Student: Which surface does the binder cover? The target is a NUDIX domain-containing protein from Haloarculaceae, possibly just one domain of it.

Target sequence: MTASDSRPASGPGPIYDPESLRDSDDVPFHEDTETVDETTLDRLEAMDDMAPVGVTDEDDETLVMQVTETCDWKIPAASVGPDDDFAATARRWVETNAGVAVELTAVEGVWRFEARSADSDRTAERYFVVFAASPAESRNADGEAVDIGWFTDLPADAVAVPGTDLFFD

Starting minibinder: PSIFSLLFLRFYNPLINLIVTVKKFEEDDDFDDEEIDELESKFFKMFDDNDFREYMDDDEIEKLLEAFQKIFERLRKR

Co-folded model of the target and the binder:
Amino acid sequence: MTASDSRPASGPGPIYDPESLRDSDDVPFHEDTETVDETTLDRLEAMDDMAPVGVTDEDDETLVMQVTETCDWKIPAASVGPDDDFAATARRWVETNAGVAVELTAVEGVWRFEARSADSDRTAERYFVVFAASPAESRNADGEAVDIGWFTDLPADAVAVPGTDLFFD
Amino acid sequence: PSIFSLLFLRFYNPLINLIVTVKKFEEDDDFDDEEIDELESKFFKMFDDNDFREYMDDDEIEKLLEAFQKIFERLRKR
């Protein structure tokens, strides 16, 4: 590493507060605000913040998952508790649920979604912190619990989680 | 994406976690009927919450229920 490249070669460090990334030069910060009914606002409040993960291999194929053969494909998206590290949670979630050991390589962006009540002063917000990752030496670890796939192009029957378009042609 | 399109994630991850647990039970074969009953109870408790019908149509729900019922039947026949 040169003096101008003194940043670590390792991937992203811990992230506990997505708002800390707002001022980062390296991380796009996306915001979307929508007026919704009270039921939708309640549901957003009940949801966890999330960490989608684009796991891309050396052949430029990206990991997607489905619950069963009849469910739409999507990239892994970890649920992150209020006091948890987005990065550690994302890596652990992918390893546990997709059966793929990964190394996080970058934060690709933050999405902040804000809901405002049509009928009151209530608001709610949810954060998505999107990571890029690469698989460790062993893809498709033994004992995979859920259907996974590797594609260059997003499958036609896929659901887009925030950040999905970053990882497909 | 709209906020409506994000809300399905509230149950997607719990379903993934449940599938992971079930597949581990099938592979290790070191569980008892009480553990299976707890998993099945957890699964159906998610459906007692009417939230699923707001995000999935009846056909999708029925197929999901059938898939999990077959899984629990298989676990009990070991």

Tutor: The binder's first helix runs from the target's Glu34, across hydrophobic residues such as Leu44, Phe128, Trp93 and Val67, to the loop around Ala145. A binder loop meets the target's Arg43. All structures and binding effects here are computed, and however believable, none has been measured.

Student: The first step makes the binder replacements Pro1Ser and Asn50Met. Pro1 rests on the target's Pro162, while Asn50 has no lasting contact. What happens?

Tutor: The pair is predicted to strengthen binding, and this design becomes the incumbent, the best so far. Ser1 grazes the target's Glu34, Met50 finds no partner, and the binder's Ser2 gains a hydrogen bond to the target's Asp32. A more flexible terminus may settle better, though neither replacement is tested alone.

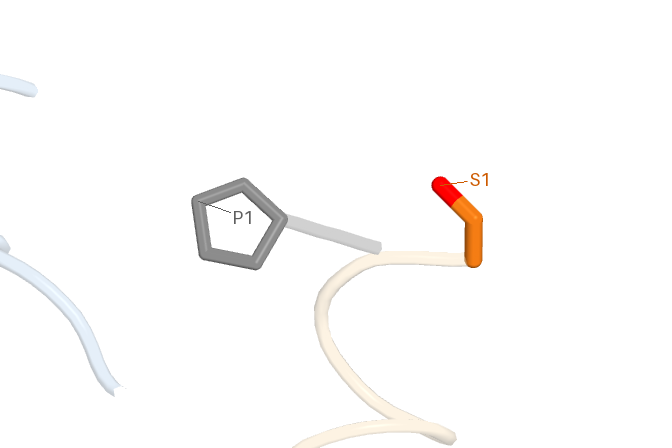
Pro1Ser, with the old side chain gray and the new one orange; target residues, blue in close-ups, are too distant to appear. Only one of the repeated predictions is pictured each time, with dashes for its possible hydrogen bonds; the discussion ignores those that don't recur across predictions.

Student: What about Phe8Lys with Glu54Asp? Phe8 lies against the target's Lys74 and Val159, and Glu54 forms a salt bridge with its Arg43.

Tutor: These are expected to enhance affinity, so both join the incumbent. Lys8 has no stable partner, but Asp54 keeps the bridge. The binder's Tyr12 now reaches the target's Val159, and its Tyr55 hydrogen-bonds to the target's Arg43. Removing the ring may let neighbors fit better.

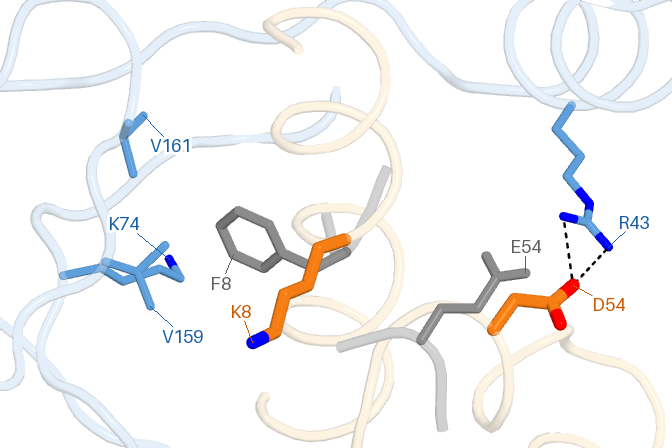
Phe8Lys and Glu54Asp, with target residues Arg43, Lys74, Val159 and Val161.

Student: Next come Ile16Met and Phe68Val. Ile16 nestles among the target's Met65, Val67, Trp93, Asn97 and Val146; Phe68, in the binder's third helix, covers the target's Val67 and Thr68.

Tutor: Binding is predicted to weaken greatly, so the incumbent stays. Met16 keeps the same neighbors, whereas Val68 loses its hold. Valine is probably too short to replace the ring, although methionine's flexibility could also cost something.

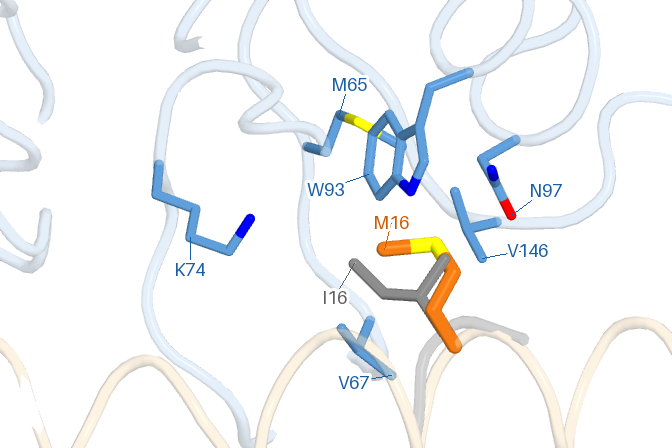
Ile16Met, with target residues including Met65, Val67, Trp93 and Val146.

Student: And Ile16Asp, in that same pocket, with Asp51Glu? Asp51 lies against the target's Arg43 in a salt bridge.

Tutor: That combination is expected to reduce affinity and is dropped. Glu51 preserves the bridge. Asp16 pairs with the target's Lys74 and still touches Trp93, but leaves the other pocket residues. A new salt bridge probably cannot repay putting charge into a largely nonpolar site.

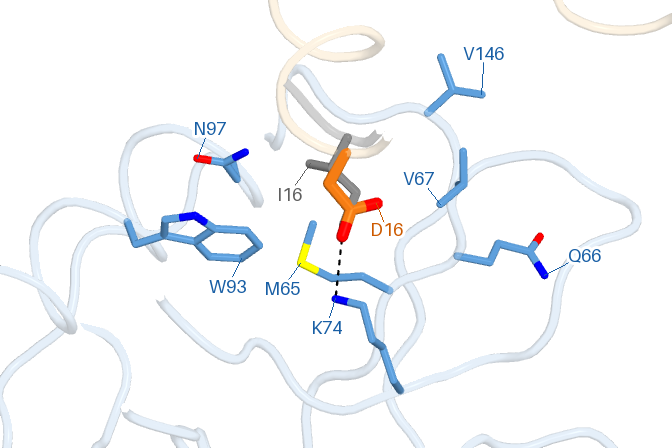
Ile16Asp, with target residues including Met65, Val67, Lys74 and Trp93.

Student: How do Tyr12Gln and Ala67Ile fare? Tyr12 leans on the target's Lys74 and Val159, and Ala67 on its Thr68.

Tutor: They are predicted to weaken binding and are not kept. Ile67 still meets Thr68, while Gln12 keeps Lys74 but trades Val159 for the target's Val67. A flat ring may cover the hydrocarbon stem of Lys74 and the nearby Val159 better than an amide can.

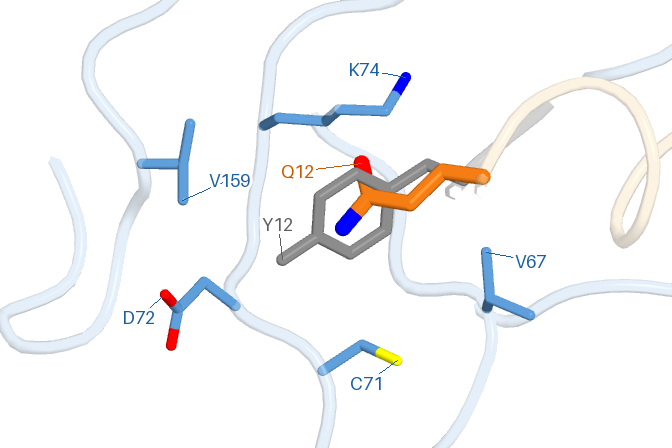
Tyr12Gln, with target residues including Val67, Lys74 and Val159.

Student: Suppose that tyrosine changes through Tyr12Glu, alongside Leu9Tyr. Leu9 sits against the target's Phe128 and Val161.

Tutor: The replacements are expected to reduce affinity sharply, leaving the incumbent in place. Glu12 bridges to the target's Lys74 but loses Val159. Tyr9 adds the target's Met47, Met50 and Ala77. Extra contacts need not mean a better fit: the bulky, polar-tipped ring may crowd this site, and position 12 again loses its aromatic surface.

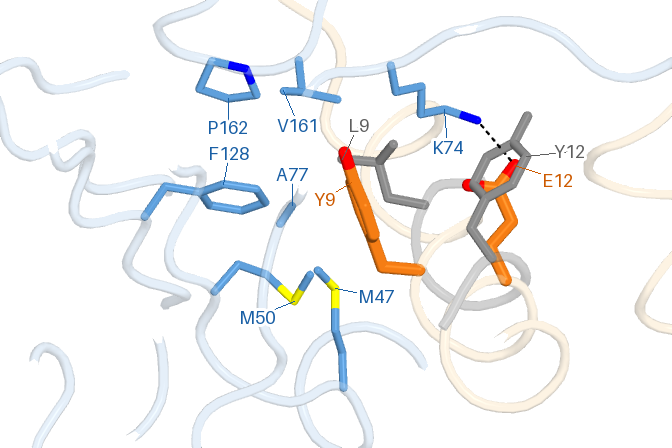
Leu9Tyr and Tyr12Glu, with target residues including Met50, Lys74, Phe128 and Val161.

Student: What of Glu27Lys and Lys63Asp? Glu27 has no regular partner, and Lys63 only brushes the target's Thr70.

Tutor: Together they are predicted to strengthen binding, giving a new incumbent. Lys27 lies along the target's Glu144 and forms a salt bridge, and the binder's Lys23 gains one with the target's Asp147. Asp63 still just brushes Thr70. Positive charge facing this acidic loop is the likeliest explanation, though the replacements are not separated.

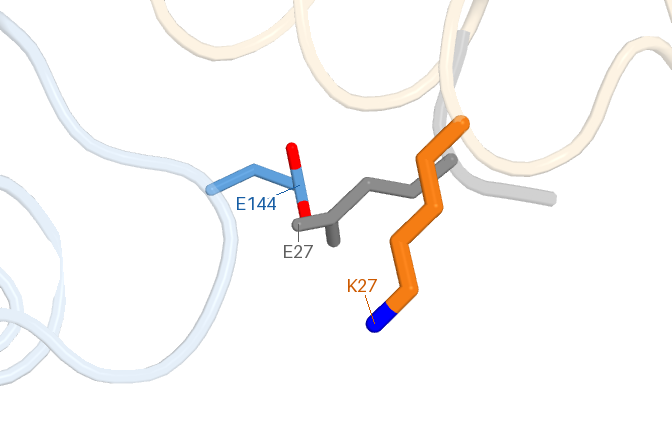
Glu27Lys, with the target's Glu144.

Student: Then there are Arg10Asn and Lys77Ser. Arg10 touches the target's Met47 and sits near the like-charged Arg43; Lys77 makes no sustained contact.

Tutor: This step is expected to reduce affinity, so it is set aside. Asn10 retains Met47 without the repulsion, and Ser77 stays out of contact. The binder's Tyr12 and Leu15 slip off the target's Val159 and Val67, respectively, but the contacts do not clearly identify a cause.

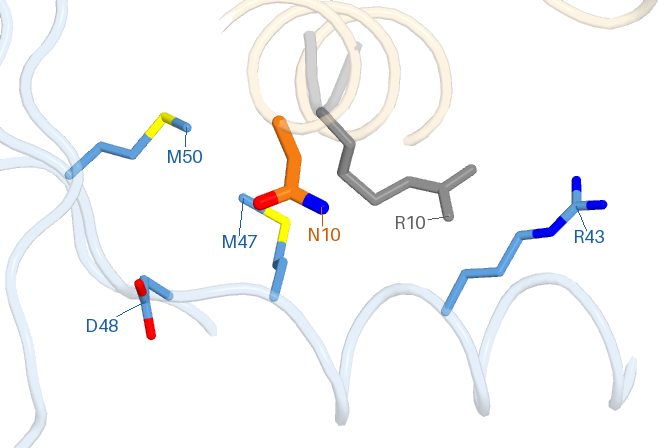
Arg10Asn, with target residues Arg43, Met47, Asp48 and Met50.

Student: What if Arg10Asn comes with Asn13Ser instead? Asn13 hydrogen-bonds to the target's Ser79 and Ala77 backbone, and rests on its Trp93.

Tutor: Much weaker binding is predicted, and the incumbent stands. Asn10 again touches Met47. Ser13 keeps Ala77 and Trp93 but loses the bond to Ser79. Asparagine's amide can donate and accept hydrogen bonds at separate atoms, which may let it span partners that a short hydroxyl side chain cannot.

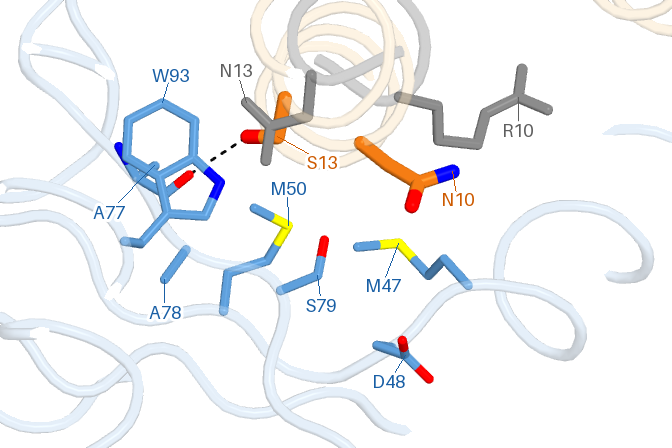
Asn13Ser and Arg10Asn, with target residues including Met47, Ala77, Ser79 and Trp93.

Student: Consider Leu9Val and Lys24Glu. Leu9 contacts the target's Phe128 and Val161, and Lys24 its Glu144.

Tutor: They are expected to reduce affinity and are discarded. Val9 keeps Val161 and meets the target's Met50, but loses Phe128. Glu24 disengages, and the binder's Lys27 also loses Glu144. Valine may be too short, and glutamate is probably repelled by the acidic loop.

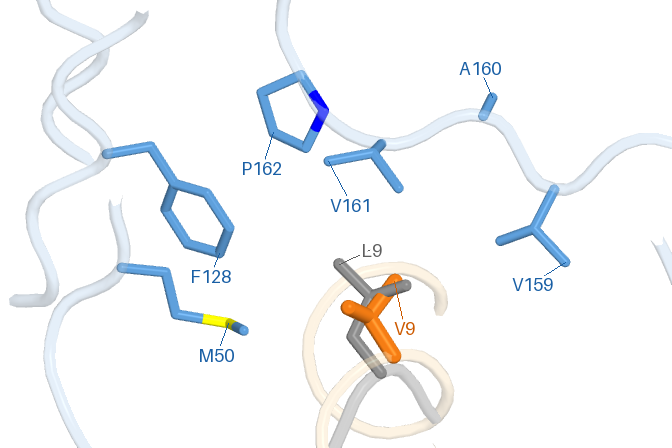
Leu9Val, with target residues including Met50, Phe128 and Val161.

Student: How about Asn17Ser and Asp51Gly? Asn17 has no consistent partner, and Asp51 bridges to the target's Arg43.

Tutor: Predicted affinity is essentially unchanged, and the incumbent is retained. Ser17 remains unengaged, and Gly51 hardly reaches Arg43. The binder's Tyr55 now lies against that arginine, perhaps compensating, so this salt bridge appears dispensable.

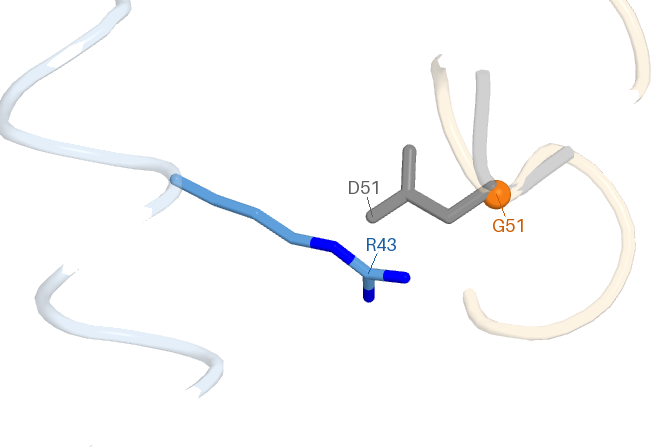
Asp51Gly, with the target's Arg43.

Student: Now take Asn13Ser with Lys23Met. Asn13 links the target's Ala77 and Ser79. Lys23 touches the target's Glu144, hydrogen-bonds to its Ala145 backbone and pairs with its Asp147.

Tutor: These are predicted to weaken binding severely, so neither is adopted. Ser13 bonds to the target's Trp93 and Ser79 backbone but lets go of Ala77. Met23 merely rests on the target's Val146. Serine again fails to span both original partners, and methionine lacks lysine's charged tip; either loss could matter.

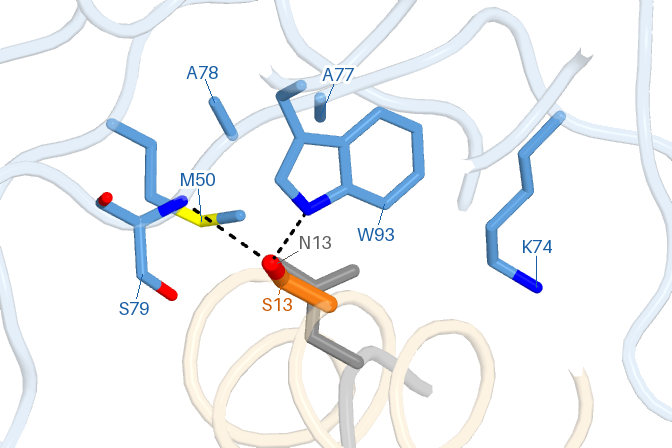
Asn13Ser, with target residues including Ala77, Ser79 and Trp93.

Student: And Asn13Gly with Asp54Ser? Asn13 has those same bonds, while Asp54 pairs with the target's Arg43.

Tutor: The pair is expected to reduce affinity and is not carried forward. Gly13 scarcely touches the target's Trp93, and Ser54 holds Arg43 through a hydrogen bond instead. Losing the amide probably hurts, although the contacts do not explain why the penalty is smaller than in the steps with Ser13.

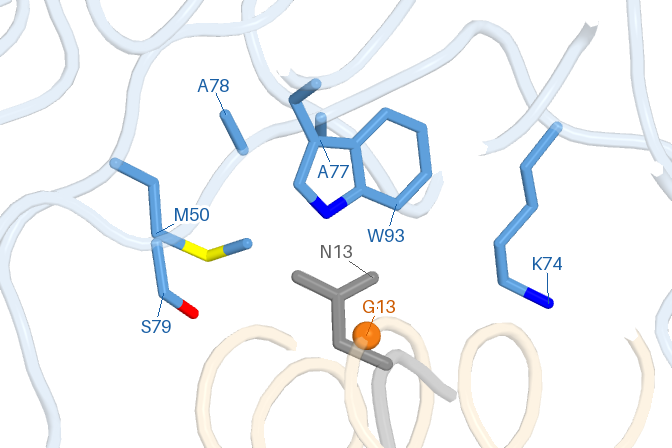
Asn13Gly, with target residues including Ala77, Ser79 and Trp93.

Student: What do Lys24Arg and Lys27Val do? Both lysines touch the target's Glu144, Lys27 through a salt bridge.

Tutor: They are predicted to weaken binding, and the incumbent remains. Neither new residue keeps a stable contact, and the binder's Lys23 loses its bonds to the target's Ala145 and Asp147. The lysines seem to hold this loop together as a group, and keeping the charge at position 24 does not suffice.

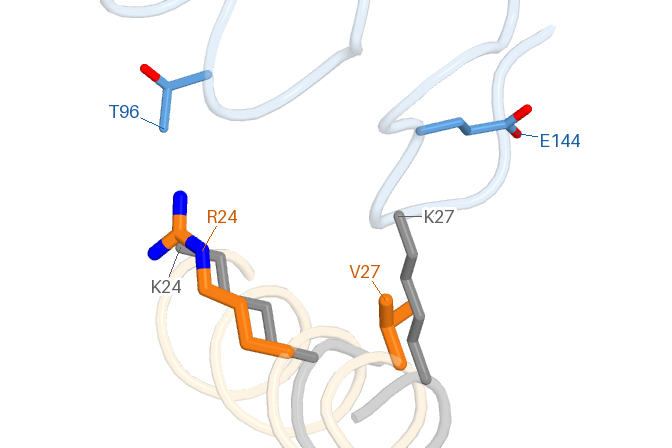
Lys27Val and Lys24Arg, with target residues Thr96 and Glu144.

Student: Another step pairs Arg10Asn with Ala67Leu. Arg10 touches the target's Met47 near Arg43, and Ala67 meets its Thr68.

Tutor: No real change in affinity is expected, so the incumbent stays. Asn10 keeps Met47, and Leu67 only skims the target's Val67 and Thr68. Unless the effects cancel, Asn10 is tolerated, which points toward Lys77Ser and Asn13Ser in the earlier losses. Relieving the repulsion brings no evident gain.

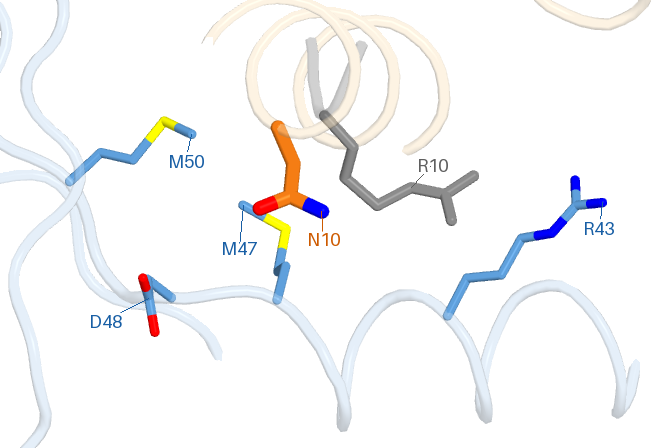
Arg10Asn, with the target's Arg43, Met47, Asp48 and Met50.

Student: What about Ala67His and Phe68Tyr? Both old residues touch the target's Thr68, and Phe68 also covers its Val67.

Tutor: This is expected to reduce affinity substantially, and both are rejected. His67 keeps Thr68, but Tyr68 makes only glancing contact with Val67. The added hydroxyl may not fit. Since the step with valine at position 68 also fares badly, phenylalanine's particular shape probably matters, though histidine may contribute.

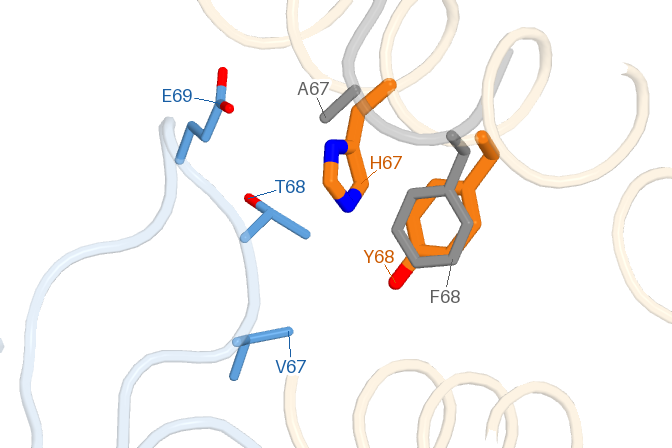
Ala67His and Phe68Tyr, with target residues Val67, Thr68 and Glu69.

Student: And Leu7Ile with Leu64Val? Leu7 lies on the target's Arg43 and Leu44, while Leu64 grazes its Cys71.

Tutor: Binding is predicted to weaken markedly, so the incumbent holds. Both new residues keep their partners, yet the binder's Lys23 loses the target's Asp147, its Lys27 slips from Glu144, and its Phe68 leaves Val67. Isoleucine and valine branch near the backbone and suit helices less than leucine, so they may disturb the binder's own packing.

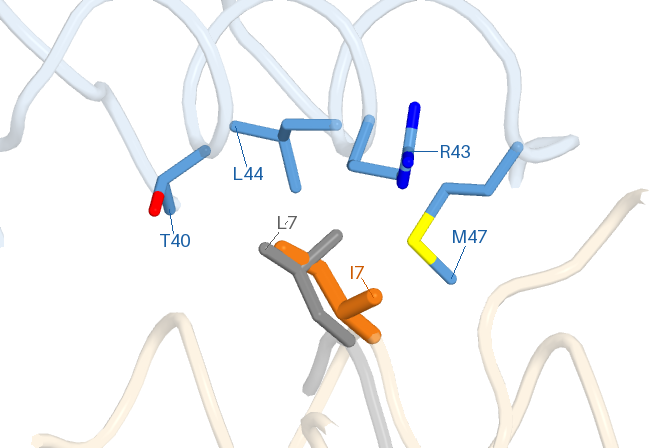
Leu7Ile, with target residues Thr40, Arg43, Leu44 and Met47.

Student: Which design is best overall?

Tutor: The incumbent carrying Pro1Ser, Phe8Lys, Glu27Lys, Asn50Met, Glu54Asp and Lys63Asp. It has a confidently modelled interface and is predicted to bind far more strongly than the starting design.

Final sequence: SSIFSLLKLRFYNPLINLIVTVKKFEKDDDFDDEEIDELESKFFKMFDDMDFRDYMDDDEIEDLLEAFQKIFERLRKR

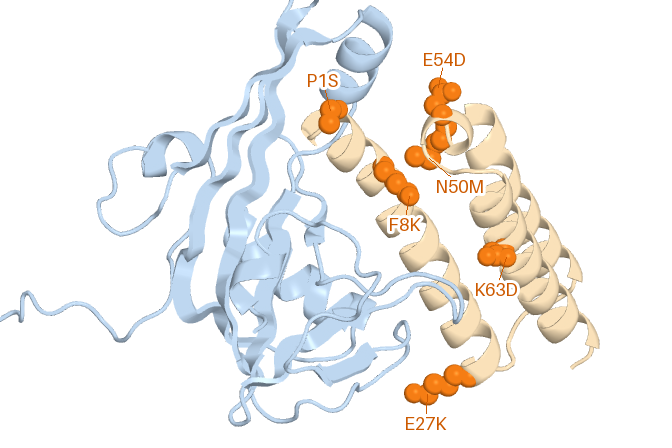
The final complex, with the target pale blue, the binder pale orange and side chains that differ from the start as orange spheres.

Student: So what does this target want from a binder?

Tutor: Replacements come in pairs, so single positions remain inferences. The predictions favor a helix with well-fitted hydrophobic residues: Leu7 on the target's Leu44, Leu9 on its Phe128 and Val161, Tyr12 on its Lys74 and Val159, and Ile16 in its pocket beside Trp93. The binder's Phe68 adds cover over the target's Val67.

They also favor an amide at binder position 13, linking the target's Ala77 and Ser79, and lysines at 23, 24 and 27 facing its acidic Glu144 and Asp147. The binder's Asp54 and Tyr55 suit the target's Arg43, while positions 10, 17 and 51 look more forgiving.

They argue against acids at binder positions 12, 16 or 24, shortening Asn13, resizing Leu9 or Phe68, and swapping Leu7 and Leu64 together for residues that branch near the backbone.